Designing an antibody against a Roadblock/LAMTOR2 domain protein

The surface this antibody covers is a patch of strands and loops, rich in valines and flanked by helices, with acidic and other polar side chains around it. It belongs to a Roadblock/LAMTOR2 domain-containing protein from a Planctomycetota bacterium, and the sequence shown may be just one domain of that protein. The binder is an antibody Fv, the paired variable domains of a heavy and a light chain.

Target sequence: MERILIDLNQVAGVKGSMVVTKEGVVVAEALGPDLETESVAAVSSHVIQVAERALESLGRSAFEQFTMTSAHGRMVFVNLDVGYLVVITKMEMRLEQVAIEVESAARKIRGMGKRI

Starting antibody: VH: QVQLVQSGAEVKKPGSSVKVSCKASGGSFSGHFYGWVRQAPGQGLEWVGSVFPYFNSANYARKFQGRVTITADKSSNIAYMELTSLRFEDTAVYYCARATRLNKSGDPGKAHLVMDVWGQGTTVTVSS VL: QSALTQPPSASGSPGQSVTISCTGTYNDIGDYTAVSWYQQHAGKVPKLMIFEDSNRPSGVPDRFSGSKSGNTASLTVSGLQAEDEADYYCSSSGRLSPIIVFGGGTKLTVL

Backbone model:
């Protein structure tokens, strides 16, 4: 898994990536020196659980993907079944490229979930 | 309700390898961490590492980095620990345990792992 | 070498209270970590007694209590009974971390 996250981080505009449980426990991370693991995992857990609770109140079970945009960058959240891919990007990274690279990484990680 | 059943005792020579298994039953397997803890004769508990079975993603204690491989097989609900280049000091009981979050605070950003279900242990003896 | 420091032994008479300490660095025991305590009788597997510093799992008697202050966690066993004679291990994990560390253990003797 770490290789997939490291490769994703080679894409221009990607600041870091991690796979985390809904409770925020880190499964794997490749965060750059500017990102604190505990802070990213805690924020991710909170956001994921709020999003799921909101969808549950509408009779939905889970999100597939969403993006949060701030003045300092974007956070992309991808549901991987029992975990979540979190990708942090610069504002300058094109949204089209973000979607392509995140989907590619998510596909590889889901492939790991199907291996024996 | 979850039960962890480990493979039987092993006697190994120095420089060889051992692979211990841990079969989970009675609950979900792939969405929990499974940890390995060893205890040498007359000594304390020592965390070796853990795996998250769904992604087969492992974390190791620095002391064991390079000699241990922890994996999981989701189709059979079995976690494995393989320790290579065995030494006399690797003689120990090796426990597997399910690591989970028990959360009384209700704050999702305060998750902490605890080992709430333990296997019976596997004695590994390294002797010449 | 253990990341957490416990006294190697402790003792008390039946009915008394005994406190076992567990000390670490701030990164091991501090504001962003949680301490657990495990009981292990001779020849048996460890059993979780305390989690998140002071909470008891279902089935653990309320005479077992835990606390944390500064860089020190404590397990207190009140109303000491003969069956409390065992080894006790503190353990800590960081908030959101998959890493777990153990103390060296304390042998509790009931006199």
């Amino acid at each position: 898994m770490e290789r997939i996250l490291i490769d994703l981080n080679q894409v221009a505009g990607v600041k870091g990536s991690m796979v985390v449980t809904k409770e925020g426990v880190v499964v794997a991370e490749a965060l750059g020196p500017d990102l604190e693991t505990e802070s990213v995992a805690a924020v991710s857990s909170h956001v994921i659980q709020v999003a799921e609770r909101a969808l549950e109140s509408l009779g939905r079970s889970a999100f597939e993907q969403f993006t949060m945009t701030s003045a300092h960058g974007r956070m992309v959240f991808v549901n991987l079944d029992v975990g979540y891919l979190v990708v942090i990007t610069k504002m300058e990274m094109r949204l089209e490229q973000v979607a392509i690279e995140v989907e590619s990484a998510a596909r590889k990680i889901r492939g790991m979930g199907k291996r024996i | 309700q979850v039960q962890l059943v480990q493979s039987g005792a092993e006697v190994k020579k120095p420089g060889s390898s051992v692979k211990v298994s841990c079969k989970a039953s009675g609950g979900s397997f792939s969405g929990h961490f499974y940890g390995w803890v060893r205890q040498a004769p007359g000594q304390g508990l020592e965390w070796v590492g853990s795996v998250f079975p769904y992604f087969n993603s492992a974390n190791y204690a620095r002391k064991f980095q390079g000699r241990v491989t922890i994996t999981a097989d989701k189709s059979s609900n079995i976690a494995y620990m393989e320790l290579t280049s065995l030494r006399f000091e690797d003689t120990a009981v090796y426990y597997c345990a399910r690591a989970t979050r028990l959360n009384k605070s209700g704050d999702p950003g305060k998750a902490h792992l605890v080992m709430d279900v333990w296997g019976q242990g596997t004695t590994v003896t390294v002797s010449s | 070498q253990s990341a957490l420091t416990q006294p190697p032994s402790a003792s008390g008479s039946p009915g008394q209270s005994v406190t076992i300490s567990c000390t670490g660095t701030y990164n091991d025991i501090g504001d962003y970590t949680a301490v657990s305590w495990y009981q292990q009788h001779a020849g048996k597997v460890p059993k979780l007694m305390i989690f998140e510093d002071s909470n008891r799992p279902s089935g653990v008697p309320d005479r077992f209590s835990g606390s944390k202050s500064g860089n020190t966690a404590s397990l207190t066993v009140s109303g000491l009974q003969a069956e409390d004679e065992a080894d006790y291990y503190c353990s800590s994990s960081g908030r959101l971390s998959p890493i777990i560390v153990f103390g060296g253990g304390t042998k509790l003797t009931v006199l």

All structures and binding changes here come from a computational model judging predicted interfaces, and none is measured. Numbering runs sequentially along each chain, without an antibody numbering scheme. Antibody residues are marked heavy or light, and unmarked residues belong to the target.

At the start, heavy F33 in CDR-H1 and heavy F52 in CDR-H2 rest against the strand residue V27, while heavy Y54 and heavy F55 cover the region around L80 and V82. CDR-H3 reaches E23, V25 and the helix carrying S45. From CDR-L3, light L96 lies against G24, A41 and A42 and forms a backbone hydrogen bond with V26. A script chooses the mutations, applying each set to the best design so far, the incumbent.

Design 1. Heavy A111Y, heavy L113V and light L96N together give a large predicted loss. The original residues touch E23, V25 and the patch around A41, respectively, but the model cannot place the mutant on the target with confidence. That leaves no reliable new contacts to read and no way to single out a cause.

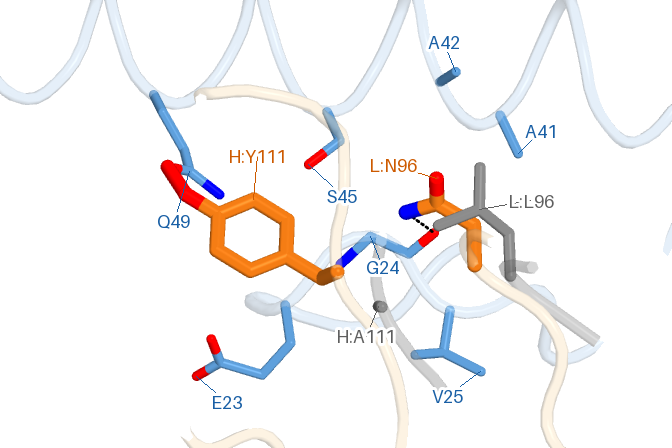
Light L96N and heavy A111Y near target E23, G24, A41 and A42, with old side chains in gray, new ones in orange and target residues in blue. These views use one predicted model apiece and draw its polar contacts as dashes; the discussion ignores those that don't recur across predictions.

Design 2. Light G94R, in CDR-L3, is predicted to be very helpful. The glycine makes no lasting contact, whereas the arginine forms a salt bridge with E38 on the nearby helix. Heavy R101 also gains a salt bridge, with E23, and light L96 reaches V25. A long, positive side chain within reach of a glutamate is the likely source of the gain, and this design becomes the incumbent.

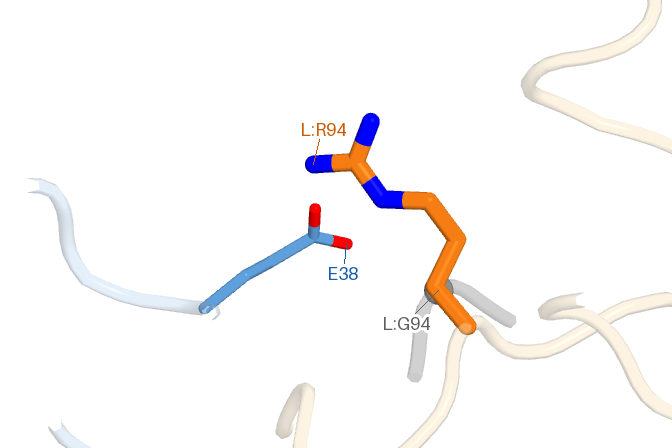
Light G94R beside target E38.

Design 3. With light S97Y, the modelled interface deteriorates sharply. The serine only grazes V25, while the tyrosine lies against T37 and E38. The added contact does not explain the loss, though a bulky ring might crowd the area where light R94 meets E38. The serine stays.

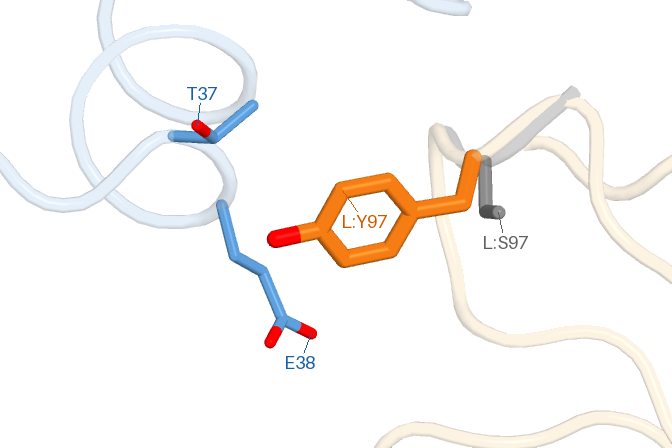
Light S97Y with target T37 and E38.

Design 4. Heavy A111T, in CDR-H3, ranks better. Alanine just brushes E23 and V25, and threonine settles against both, plausibly because its small branched side chain fills a gap. Elsewhere, heavy N59 gains a hydrogen bond to the V27 backbone, while heavy F33 loses touch with V27. The new incumbent carries heavy A111T and light G94R.

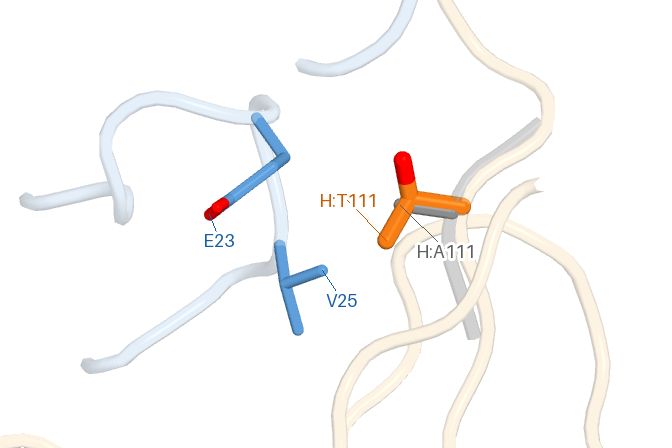
Heavy A111T next to target E23 and V25.

Design 5. Light L96G makes a much poorer predicted binder. The backbone hydrogen bond with V26 survives, but the leucine's contacts with G24, V25, A41 and A42 vanish. CDR-H3 also loses backbone hydrogen bonds to S45 and H46. Small residues such as glycine and alanine leave room on a surface for a partner's side chain, and removing the leucine probably leaves that room empty.

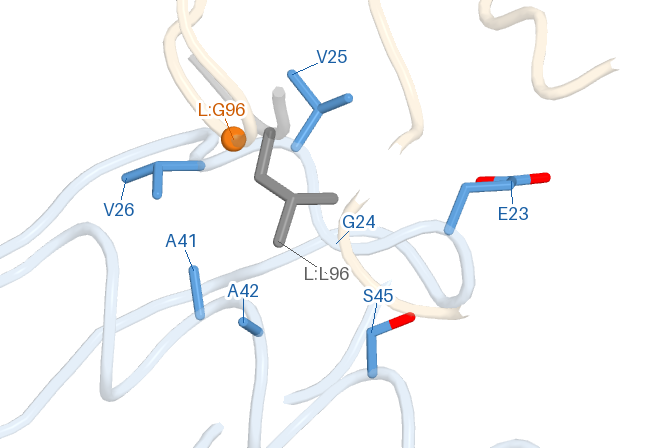
Light L96G among target G24, V25, V26, A41 and A42.

Design 6. Light L96V also ranks far worse. Valine keeps the bond to V26 and touches G24, E38 and A41, but misses V25 and A42. Being hydrophobic is apparently not enough: valine is shorter than leucine and branches closer to the backbone, so it may fit this spot less well.

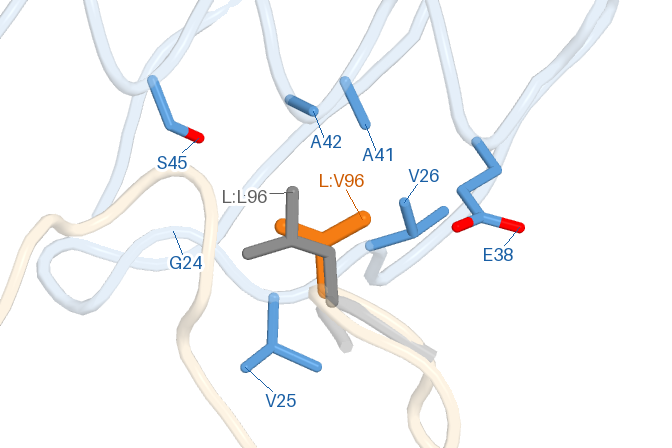
Light L96V with target G24, V26, E38, A41 and A42.

Design 7. Combining light R94G, light R95P and light L96N is predicted to be very harmful. In the incumbent, both arginines form salt bridges with E38, and both bridges disappear. The asparagine keeps most of the leucine's contacts and adds a hydrogen bond to the G24 backbone, but loses V25. Undoing the gain of design 2 probably contributes, although the shares of these mutations cannot be separated.

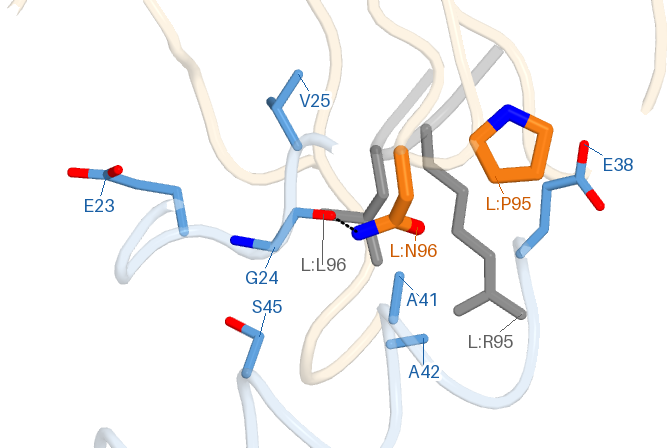
Light L96N and light R95P near target G24, E38, A41 and A42.

Design 8. Light I99K is predicted to be harmless, ranking about level with the incumbent. Neither side chain at this CDR-L3 position holds a contact with the target. A positive charge seems to offer little without a partner in reach, and the mutation is not carried forward.

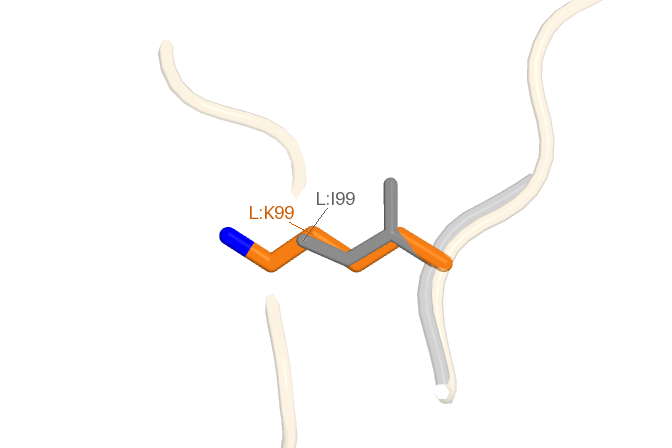
Light I99K, with no target residue close enough to be drawn.

Design 9. Light R95S brings a predicted loss. Arginine lies along E38 and pairs with its charge, while the short serine makes no steady contact. Light R94 is still present, so the result suggests that the neighbouring arginine has value of its own.

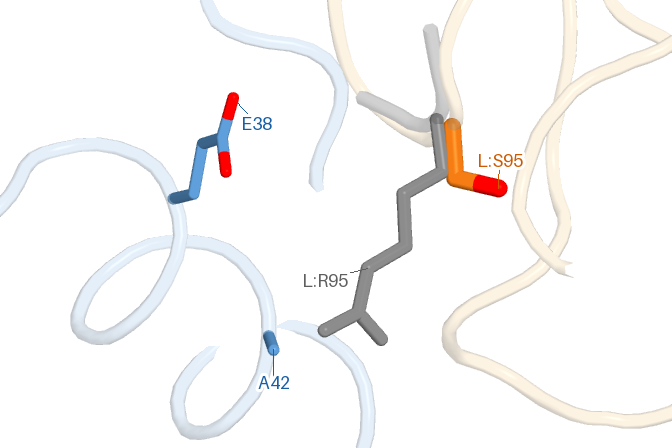
Light R95S near target E38 and A42.

Design 10. Heavy S57H, heavy R101Y and light L96F together rank far worse. The histidine keeps the serine's hydrogen bond to the V27 backbone but trades M1 for E2, V27 and A28. The tyrosine touches E23 without the arginine's salt bridge, and the phenylalanine reaches S45 but loses V25. CDR-H3 gives up backbone bonds to S45 and H46, so the new rings may disturb the fit, though no single one can be blamed.

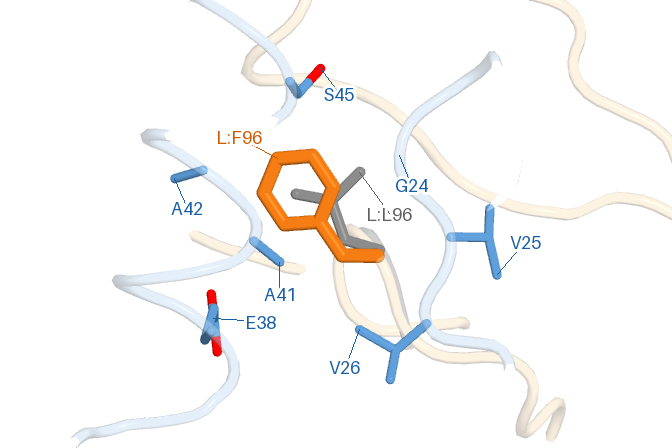
Light L96F with target G24, V26, A41, A42 and S45.

Design 11. Light L96T produces a large predicted loss. Threonine still touches G24, A41 and A42 and bonds to the V26 backbone, but V25 drops away, as does the hydrogen bond from heavy Y54 to D81. These modest changes only partly explain so large a drop. Taken with glycine and valine, the result suggests that leucine's length and shape matter.

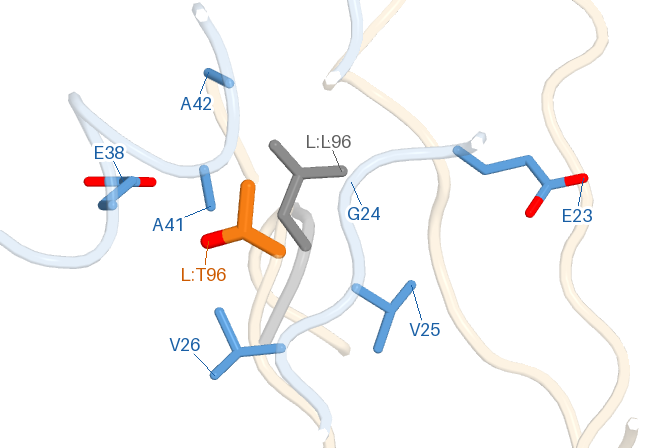
Light L96T among target G24, V25, V26, A41 and A42.

Design 12. The trio of heavy F55Y, light R94Y and light R95S is a far poorer predicted binder. No trustworthy arrangement of the complex emerges. In the incumbent, heavy F55 sits among the hydrophobic M1, V19, L80, V82 and I109, where an added hydroxyl could be awkward. Both arginines facing E38 are removed too, so the tyrosine at heavy 55 cannot be judged alone.

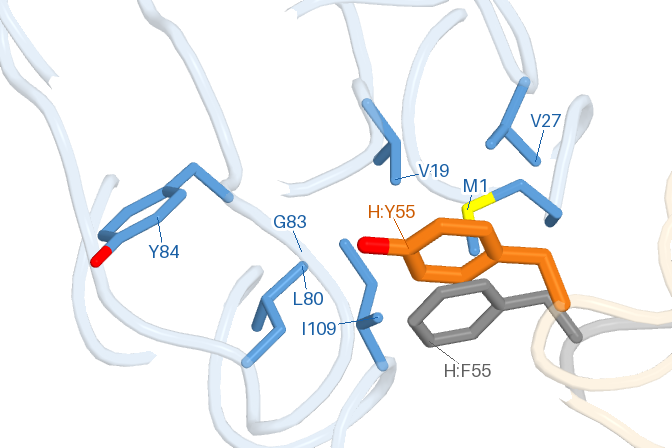
Heavy F55Y overlaid on the earlier design's structure, near target M1, V19, L80 and I109.

Design 13. Heavy S57R, in CDR-H2, is predicted to be harmful. The arginine touches M1, V27 and A28 but gives up the serine's hydrogen bond to the V27 backbone, and heavy N59 loses its bond there as well. Looser contact from a long side chain, with no salt bridge to show for it, seems a poor exchange.

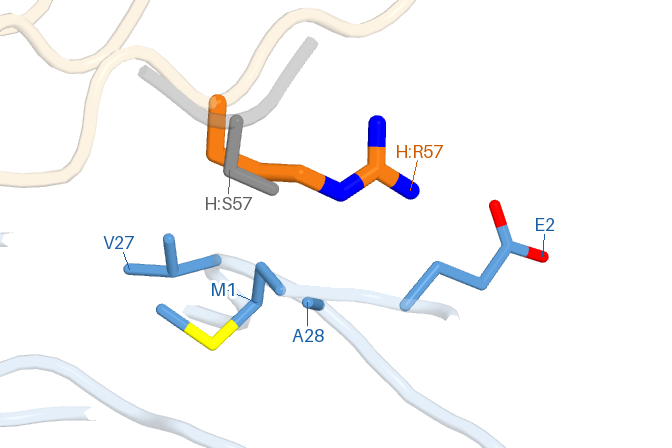
Heavy S57R with target M1, E2, V27 and A28.

Design 14. Under heavy Y54K, light R94I and light R95Y, the modelled interface deteriorates badly. The model finds no convincing placement for the antibody. The mutations remove a ring that covers V82 and G113 and hydrogen-bonds to D81, along with both positive charges at E38. Any of these changes could contribute.

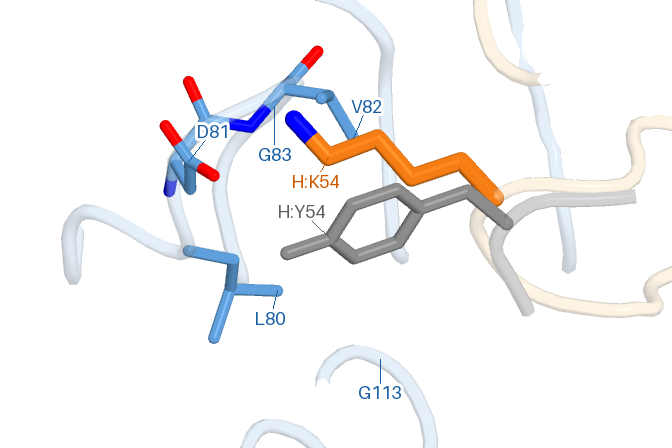
Heavy Y54K overlaid on the earlier design's structure, near target D81, V82 and G113.

Design 15. Light R95N ranks far worse. Like serine in design 9, asparagine gives up the salt bridge and makes no steady contact in return. Both results point to a need for length and positive charge here, though the contacts do not explain why asparagine fares worse.

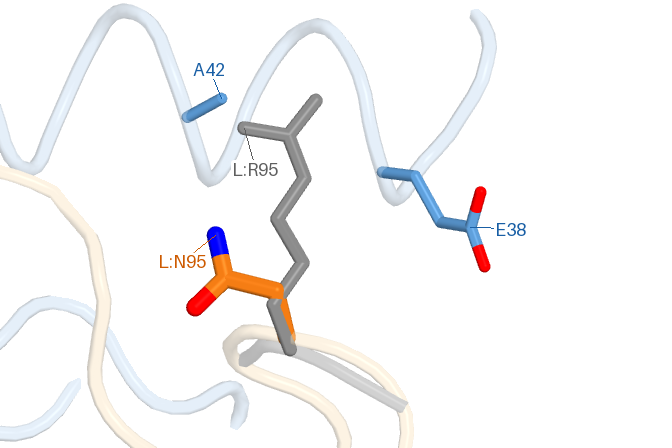
Light R95N near target E38 and A42.

Design 16. Heavy Y54F, light R94K and light L96V add up to a large predicted loss. Each looks conservative, yet the complex cannot be modelled with confidence. Phenylalanine lacks the hydroxyl available to bond with D81, and lysine offers E38 a shorter charged side chain. Since light L96V alone is very costly in design 6, this result says little about the other two.

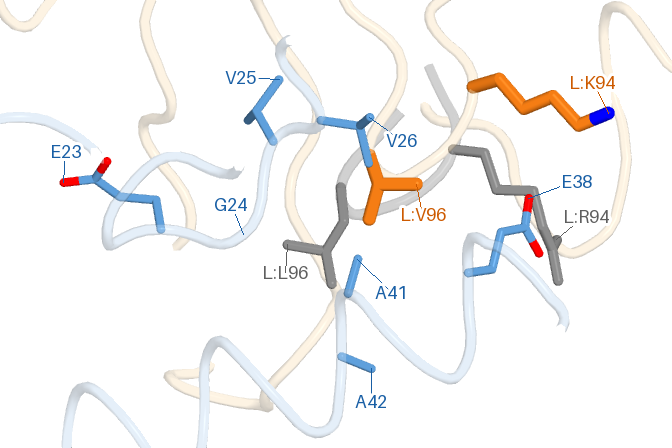
Light L96V and light R94K near target G24, E38, A41 and A42.

Design 17. With heavy G31T, heavy R101P and heavy G109S, the modelled interface improves. In CDR-H1, the threonine touches V82 where glycine had no steady contact. In CDR-H3, the serine keeps the backbone bond to S45, contacts A42 and adds a hydrogen bond to H46, which heavy D107 now bonds to as well. The proline still touches E23 but loses the salt bridge and the contacts with T21 and V25, while heavy Y54 loses its bond to D81. The new contacts, and perhaps a stiffer loop, may outweigh those losses, but the credit belongs to the set. All three mutations are kept.

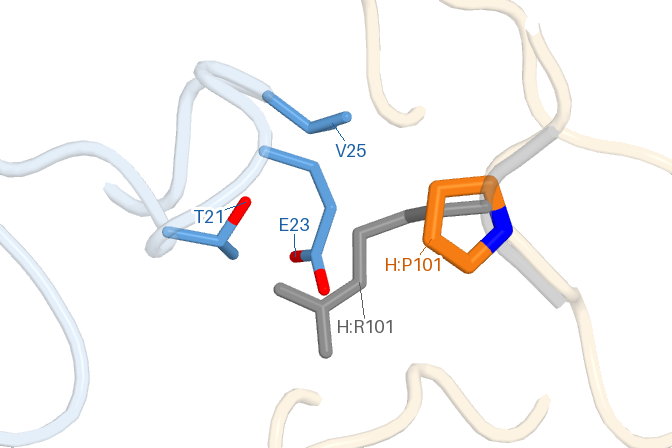
Heavy R101P beside target T21, E23 and V25.

Design 17 is the best overall, a far better predicted binder than the start, with a confidently modelled interface. It carries heavy G31T, heavy R101P, heavy G109S, heavy A111T and light G94R.

Final antibody: VH: QVQLVQSGAEVKKPGSSVKVSCKASGGSFSTHFYGWVRQAPGQGLEWVGSVFPYFNSANYARKFQGRVTITADKSSNIAYMELTSLRFEDTAVYYCARATPLNKSGDPSKTHLVMDVWGQGTTVTVSS VL: QSALTQPPSASGSPGQSVTISCTGTYNDIGDYTAVSWYQQHAGKVPKLMIFEDSNRPSGVPDRFSGSKSGNTASLTVSGLQAEDEADYYCSSSRRLSPIIVFGGGTKLTVL

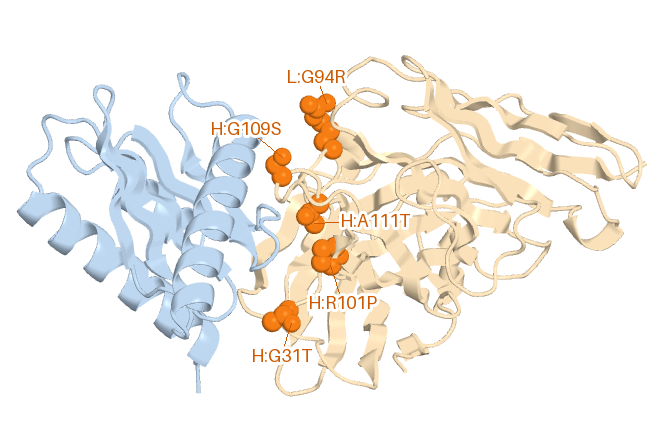
The whole final complex, with the target in pale blue, the antibody in pale orange and side chains that differ from the start as orange spheres.

The predictions most clearly favor a particular CDR-L3: arginines at light 94 and light 95 to pair with E38, and leucine at light 96 to cover G24, A41 and A42 while its backbone bonds to V26. On the heavy chain, the modelled interface rests on the aromatic rings of heavy F33, F52, Y54 and F55, spread over V19, T21, V27, V82 and I109, though none is tested alone. Modest additions suit the remaining space: threonine at heavy 111 and, as a set, threonine at heavy 31, proline at heavy 101 and serine at heavy 109, with CDR-H3 hydrogen-bonding to S45 and H46. The salt bridge to E23 and the hydrogen bond to D81 appear dispensable in that setting.

The predictions argue against smaller side chains at light 96, short neutral ones at light 95, and replacing the serines at light 97 and heavy 57 with tyrosine and arginine, respectively. They favor positive charge where it can reach E38, and show no benefit from it at light 99, away from the target.